Working through changes to a nanobody against a Bacillales IDEAL domain-containing protein

The nanobody covers a surface of this IDEAL domain-containing protein made of two strands, one face of a helix and the neighbouring loops, including the end of the chain. The surface mixes nonpolar side chains with many acidic ones.

Target sequence: MYVRLHKYHSEKFALCIKTDVIENFLIINMNCTKLSTLVFTKELSGSSIIIRGINANLQGNYAYDSADAFMEINLIEIDFPDNSDGDLEDEILKIAQKISNEFLWKIDLRE

Starting nanobody: QVQLVESGGGLVQAGGSLRLSCAASRRASSFRSMAWFRQAPGKEREFVAKIDGRSGSTTYGDSVKGRFTISRDNAEYLVYLQMDSLKPEDTAVYYCAAKGRFIIGPPNVPYVYWGQGTQVTVSS

A model of the two together, with the target as the first chain:
Amino acid sequence: MYVRLHKYHSEKFALCIKTDVIENFLIINMNCTKLSTLVFTKELSGSSIIIRGINANLQGNYAYDSADAFMEINLIEIDFPDNSDGDLEDEILKIAQKISNEFLWKIDLRE
Amino acid sequence: QVQLVESGGGLVQAGGSLRLSCAASRRASSFRSMAWFRQAPGKEREFVAKIDGRSGSTTYGDSVKGRFTISRDNAEYLVYLQMDSLKPEDTAVYYCAAKGRFIIGPPNVPYVYWGQGTQVTVSS
């Protein structure tokens, strides 16, 4: 998180991280394989998970399958196979916690 | 990858009923929650109802509480919005939305998956 960005934090997701910072962290520190800009895979407990960087807004209309290249992001989503068991979800939570700690973001566990 | 497709919108007279469906490419329990939102022309998008992915617990916006019911089918690929006692102010485009189970970001993370919407028009 850069100093100039923290002053814009609000309900509008003003706190952003540069795309290259996130991508380097995921590749180098998390051993993820880059599939495309802001899209990564990682083998976890015999399954492949997908990690996506997203530039979200309050309107909720996101180009999650867009060719748009975000220069900065404010949200990460981890996606995993349907029918996953609890052991995979526990491992995913550990990954999410590392991302949360690195960037001082929150894991959204609300239902 | 995730697809949400709404159907069931149309024209209905005040006091009538309508049932919307949202077909999802994944089971509802694979999401943290699924929800319905609506947007009338010139207004901000309004929360209507949500259903929690694992528990199935439901929550409603104040303007629809007691009149609308969100539910899902046994296979969990369909989420429904039963709309009863419809009023002209319920006229809007209705959107199905879903929140992933593992989202990391700032507080109050929004729904990230959205359908294209279905029009509901309530005539007096």

Every structure and outcome here is computed, so each verdict reflects a predicted interface and no laboratory measurement. Numbering is sequential along each chain and follows no antibody scheme. Target residues are always marked as such, and all others belong to the nanobody. Each mutant is made from the current lead, initially the starting design, and compared with it.

Is predicted binding lower or higher after I103V in CDR3?

Result: Neither; it is essentially the same, and the lead is unchanged. I103 rests against target L75, E77 and D108 and forms a backbone hydrogen bond with the last of these. Valine, one carbon shorter, keeps that bond and the contact with target L75 but loses the other side-chain contacts. Elsewhere, P110 meets target G60. The full bulk of isoleucine appears unnecessary.

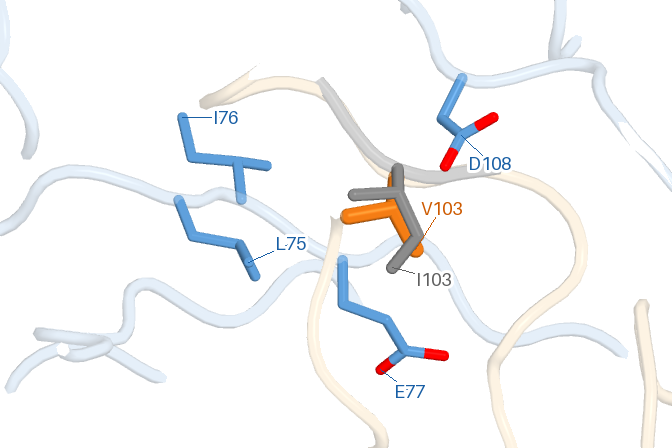
I103V beside target L75, E77 and D108, with the old side chain gray, the new one orange and target residues blue. These views use one predicted model apiece and draw its polar contacts as dashes; the description keeps to bonds found in a majority of the models.

How would I104W in CDR3 change the modelled engagement with the target?

Result: It weakens engagement, and the change is dropped. I104 forms a backbone hydrogen bond with target I76 and nestles among target I76, I78, A96, I99, S100 and W105, a largely nonpolar pocket between strand and helix. The mutant cannot be placed reliably on the target. Tryptophan is also hydrophobic, but its rigid double ring is probably the wrong size and shape.

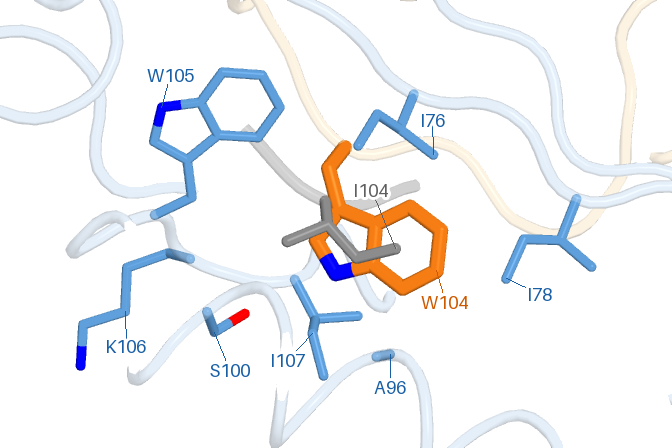
I104W with target I76, I78, A96, S100 and W105.

Does predicted binding rise after R32Y in CDR1, D52S in CDR2 and V112T in CDR3?

Result: No, it falls, and the lead stays. R32 lies along target L109, R110 and E111, D52 sits near the like charge of target E111, and V112 touches target Y62 and L75. No dependable complex emerges for the mutant. Losing a positive charge near the target's acidic end could outweigh any relief from removing D52, but the three effects cannot be separated.

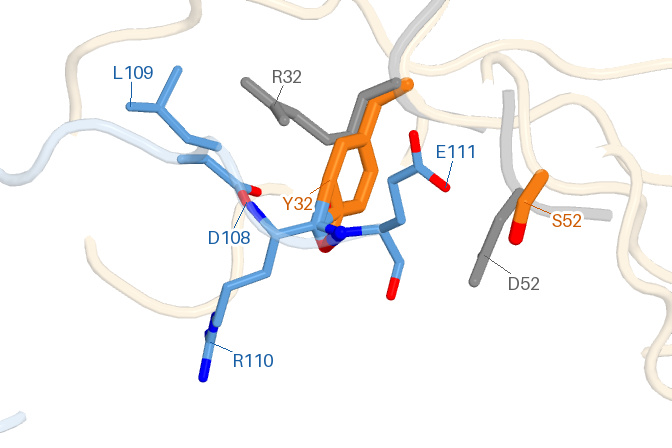
R32Y and D52S near target D108, L109, R110 and E111.

How does I104P in CDR3 affect the computed favourability of binding?

Result: It goes down, so I104 remains. The mutant's position on the target is uncertain. Proline lacks the backbone NH used in strand pairing, which could disrupt the bond to target I76, and its short ring would fill less of the pocket. Together with tryptophan, this suggests that the site needs a particular shape as well as nonpolar character.

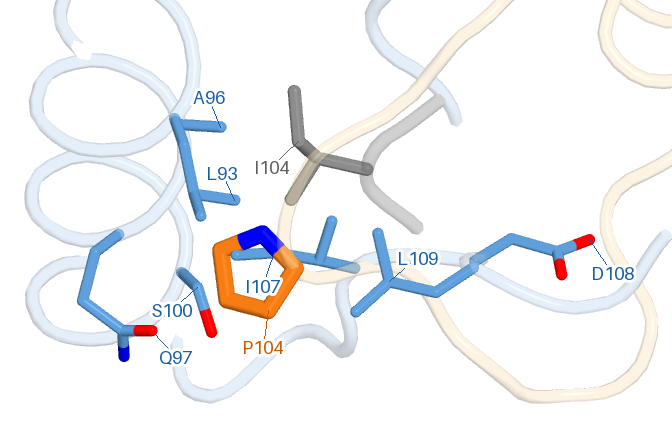
I104P laid onto the earlier design's pose, near target L93, A96, S100 and I107.

Do R32H in CDR1, R54Y in CDR2 and V109Y in CDR3 together improve predicted binding?

Result: No, the mutant is expected to bind worse and is set aside. The changes replace the arginine lying along target L109 to E111, remove the salt bridge from R54 to target E89, and put a large ring where V109 meets target L75. No convincing arrangement is found. Giving up two arginines against an acidic surface is a plausible cost, though no single change can be blamed.

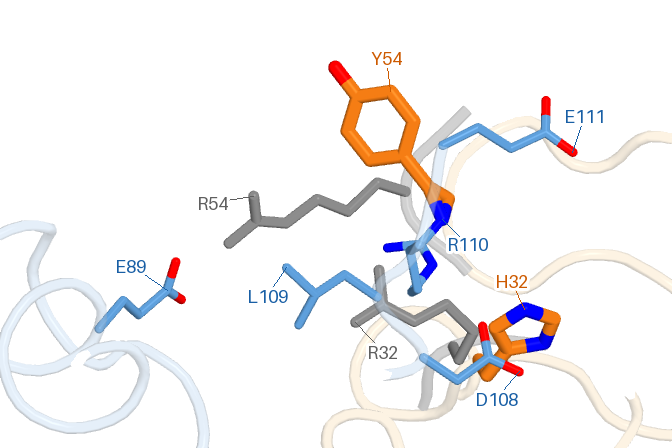
R32H and R54Y with target E89, L109, R110 and E111.

Would the CDR3 mutant I103S be expected to bind less well than the current lead?

Result: No, it is predicted to bind better and becomes the lead. Serine keeps the backbone bond to target D108 and trades isoleucine's nonpolar contacts for a hydrogen bond to target E77. A small hydroxyl plausibly suits that carboxylate better than the hydrocarbon of isoleucine or valine. I104 also reaches target I107, although K50 loses its hydrogen bond to target E111 and R101 its salt bridge to target E89.

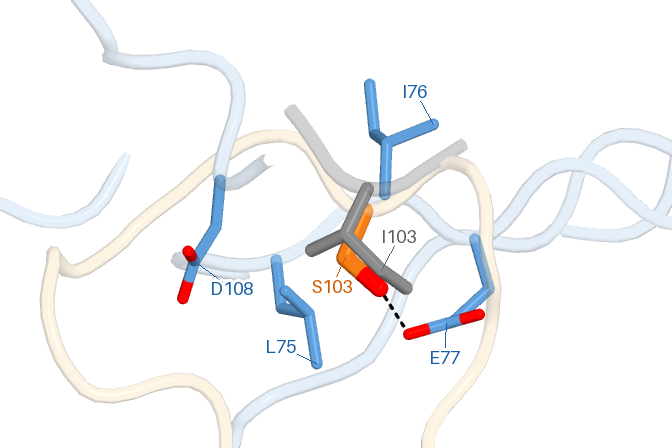
I103S beside target L75, E77 and D108.

Is modelled binding lower or higher after S103R in CDR3?

Result: Lower, so serine stays. Arginine might seem a natural partner for target E77 and D108, yet replacing the serine that bonds to both leaves no trustworthy complex. Isoleucine, valine and serine all fit here, so arginine may simply be too long for a position held close to the target by its backbone.

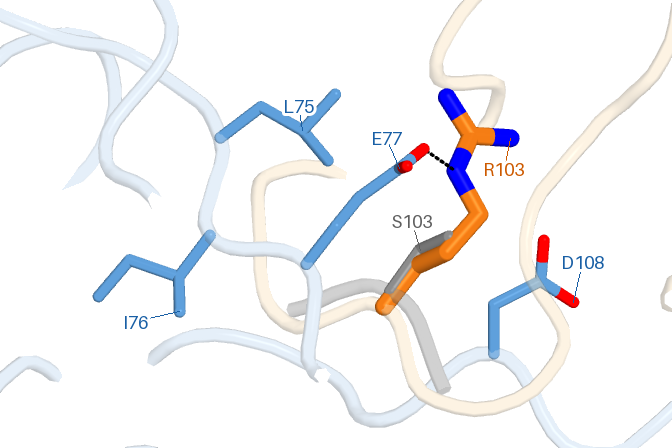
S103R beside target L75, E77 and D108.

How would D52I in CDR2, with R101V and P106R in CDR3, change predicted engagement?

Result: It weakens engagement greatly, and none of the changes is kept. In the lead, D52 adjoins target E111, R101 leans on target F80, and P106 only grazes target N74 and L75. The mutant has no well-defined placement. Valine has less reach than arginine, and removing proline may loosen the loop, but these remain guesses about a combined effect.

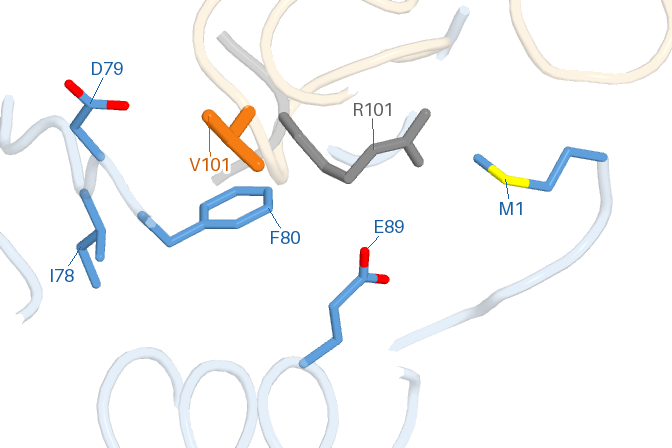
R101V laid onto the earlier design's pose, near target I78, D79, F80 and E89.

Does computed binding rise after G105E in CDR3?

Result: No, it falls sharply, and glycine is retained. G105 pairs its backbone with that of target K106, whereas the mutant cannot be positioned with any certainty. Glycine needs little room and adopts backbone angles that other residues resist. Adding a side chain probably disturbs this close fit, and a negative charge near target D108 may add to the cost.

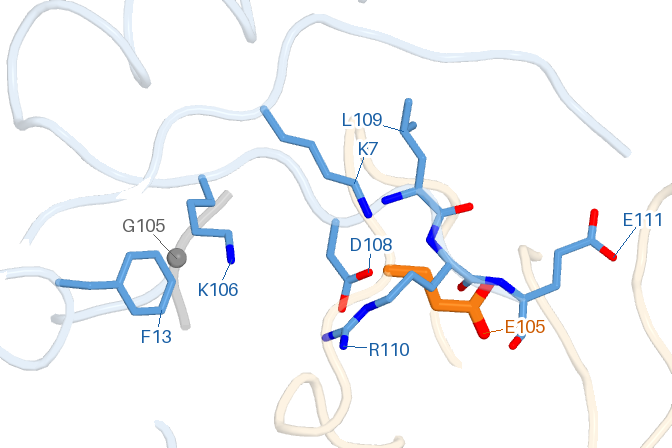
G105E laid onto the earlier design's pose, near target F13, K106 and D108.

How does R27M in CDR1 affect the predicted favourability of binding?

Result: It goes down a long way, so R27 stays. R27 lies against target D82 and makes a hydrogen bond with it that involves the backbone. With methionine, no reliable complex forms in the prediction. The lost positive charge may matter beside this acidic loop, but such modest contacts do not fully explain so large a drop.

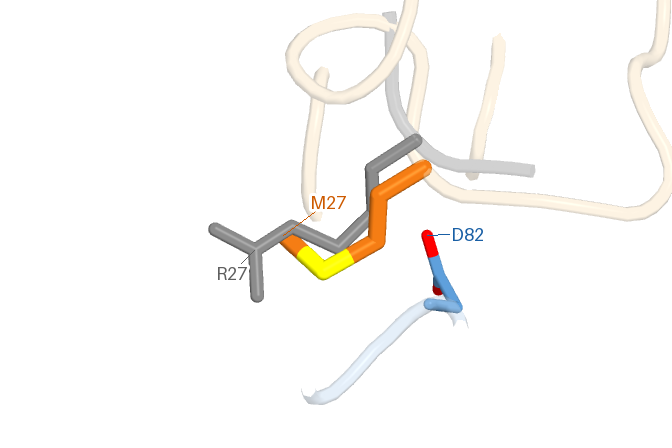
R27M laid onto the earlier design's pose, next to target D82.

Does P110R in CDR3 make the nanobody a better predicted binder?

Result: No, binding stays about the same, and the lead is unchanged. Proline only brushes target A56, N57 and L58, and arginine is similarly loose against target N61 and D108. Salt bridges appear from K99 to target D108 and from R101 to target E89, while V2 and Y113 leave target Y64 and Y77 leaves target D82. These shifts may offset one another around a peripheral position.

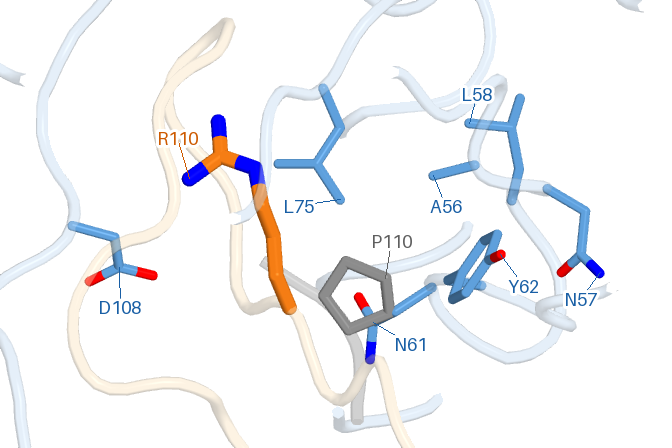
P110R with target A56, N57, L58, N61 and D108.

Would the CDR1 mutant S30R be expected to bind less well than the current lead?

Result: No, it is predicted to bind better and takes over as lead. Serine scarcely reaches target F80 and D82. Arginine lies against both, forms salt bridges with target D82 and E89, and hydrogen bonds to target S84 and the backbone of target D82. Its length and charge seem well matched to an acidic patch that serine leaves mostly unused. Y113 also regains a hydrogen bond to target E77.

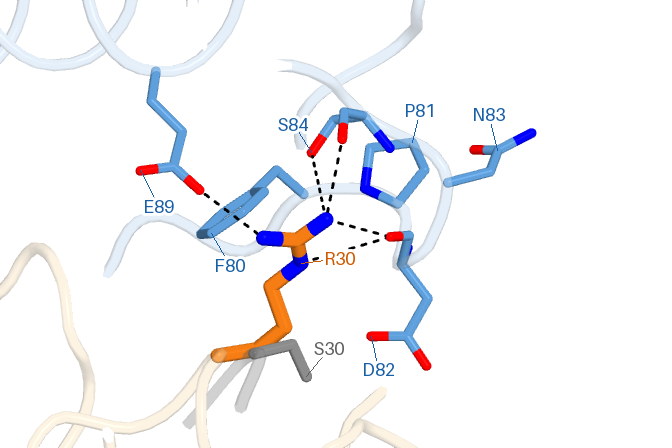
S30R with target F80, D82, S84 and E89.

Is predicted binding lower or higher after Y113R in CDR3?

Result: Lower, so tyrosine is kept. Y113 rests against target E77 and hydrogen bonds to it. Arginine makes a salt bridge there instead, and also touches and hydrogen bonds to target Y64. Elsewhere, R27 loses its hydrogen bond to target D82, and V112 replaces P110 against target L75. The contacts do not clearly explain the decline, which shows that a new salt bridge is no guarantee of improvement.

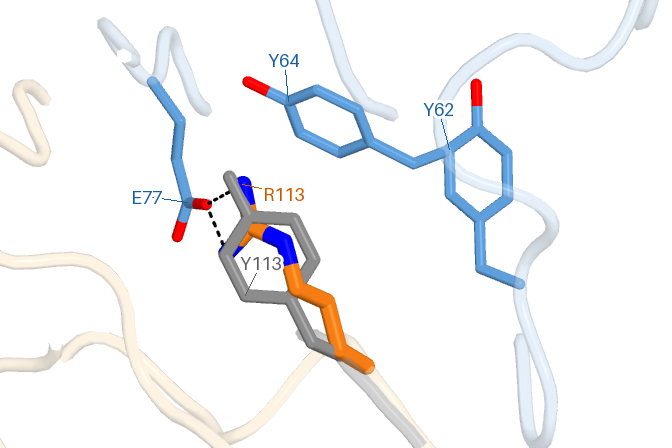
Y113R beside target Y62, Y64 and E77.

How would D52Y in CDR2, with F102Y and V112S in CDR3, change modelled engagement?

Result: It strengthens engagement greatly, and all three changes pass into the new lead. Y52 replaces an acid next to target E111 with a neutral ring that also meets target R110. Y102 keeps phenylalanine's backbone bond to target I78 and its seat among target F80, E89, I92 and L93, adding a hydrogen bond to target E89. S112 hydrogen bonds to target E77, which valine merely touched.

Each change is chemically reasonable, but none is tested alone. The nanobody also shifts on the target, with R32 gaining a salt bridge to target E111 and R27 losing its bond to target D82, so the credit belongs to the set.

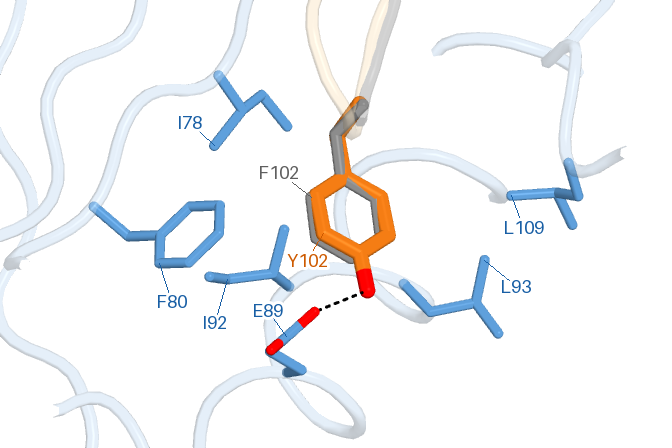
F102Y among target I78, F80, E89, I92 and L93.

Does predicted binding rise after Y52R in CDR2, with G100L and N108E in CDR3?

Result: No, it falls steeply, and the lead stands. Y52 lies against target R110 and E111, G100 makes slight contact with target E77, and N108 has no consistent partner. The mutant yields no credible arrangement. Arginine could repel target R110, leucine could crowd the loop, and glutamate adds negative charge facing an acidic target, but their shares are unknown.

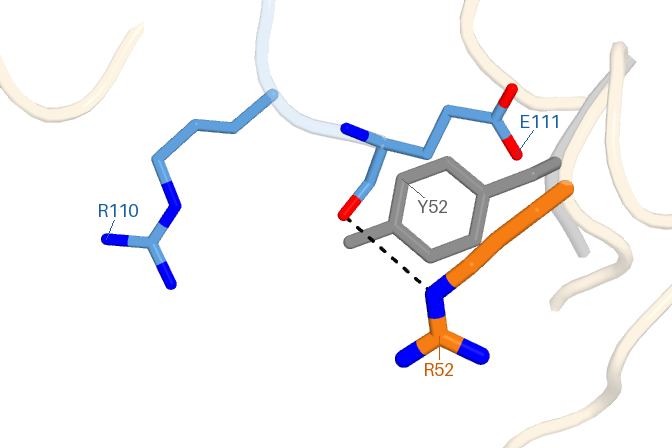
Y52R beside target R110 and E111.

How does G105I in CDR3 affect the computed favourability of binding?

Result: It goes down substantially, and glycine stays. Isoleucine preserves the backbone bond to target K106 and adds contact with target D108, but the nanobody shifts. Y52 parts from target R110, K99 loses its close fit against target D108, and R26 approaches the like charge of target R52. Since glutamate also does poorly here, the likely common problem is side-chain bulk or the loss of glycine's flexibility.

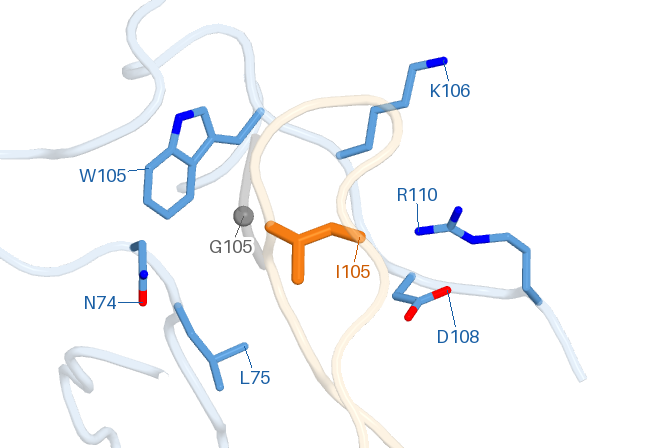
G105I with target L75, W105, K106 and D108.

The best design overall carries S30R, D52Y, F102Y, I103S and V112S. It is predicted to bind far better than the start, with a confidently modelled interface.

Final nanobody: QVQLVESGGGLVQAGGSLRLSCAASRRASRFRSMAWFRQAPGKEREFVAKIYGRSGSTTYGDSVKGRFTISRDNAEYLVYLQMDSLKPEDTAVYYCAAKGRYSIGPPNVPYSYWGQGTQVTVSS

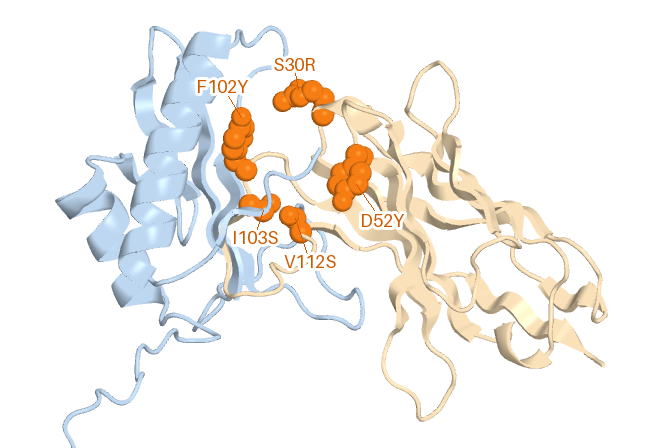
The whole final complex, with the target pale blue, the nanobody pale orange and the side chains that differ from the start as orange spheres.

For this target, the predictions favour a CDR3 whose backbone pairs with target I78, I76 and K106 through positions 102, 104 and 105. They favour an aromatic ring at 102 against the helix, a small hydroxyl at 103 facing target E77, isoleucine in the nonpolar pocket at 104, and glycine at 105. Around this core, they favour arginine at 27 and 30 near target D82, and tyrosine at 113. Tyrosines at 52 and 102 and serine at 112 are supported as a group, while the case for keeping R32, R54 and R101 rests on their contacts and on combined changes.

The predictions argue against tryptophan or proline at 104, bulky replacements at 105, and arginine at 103 or 113. Positive charge appears useful where it has room to reach the acidic rim, but proximity to an acidic residue is not enough to justify it.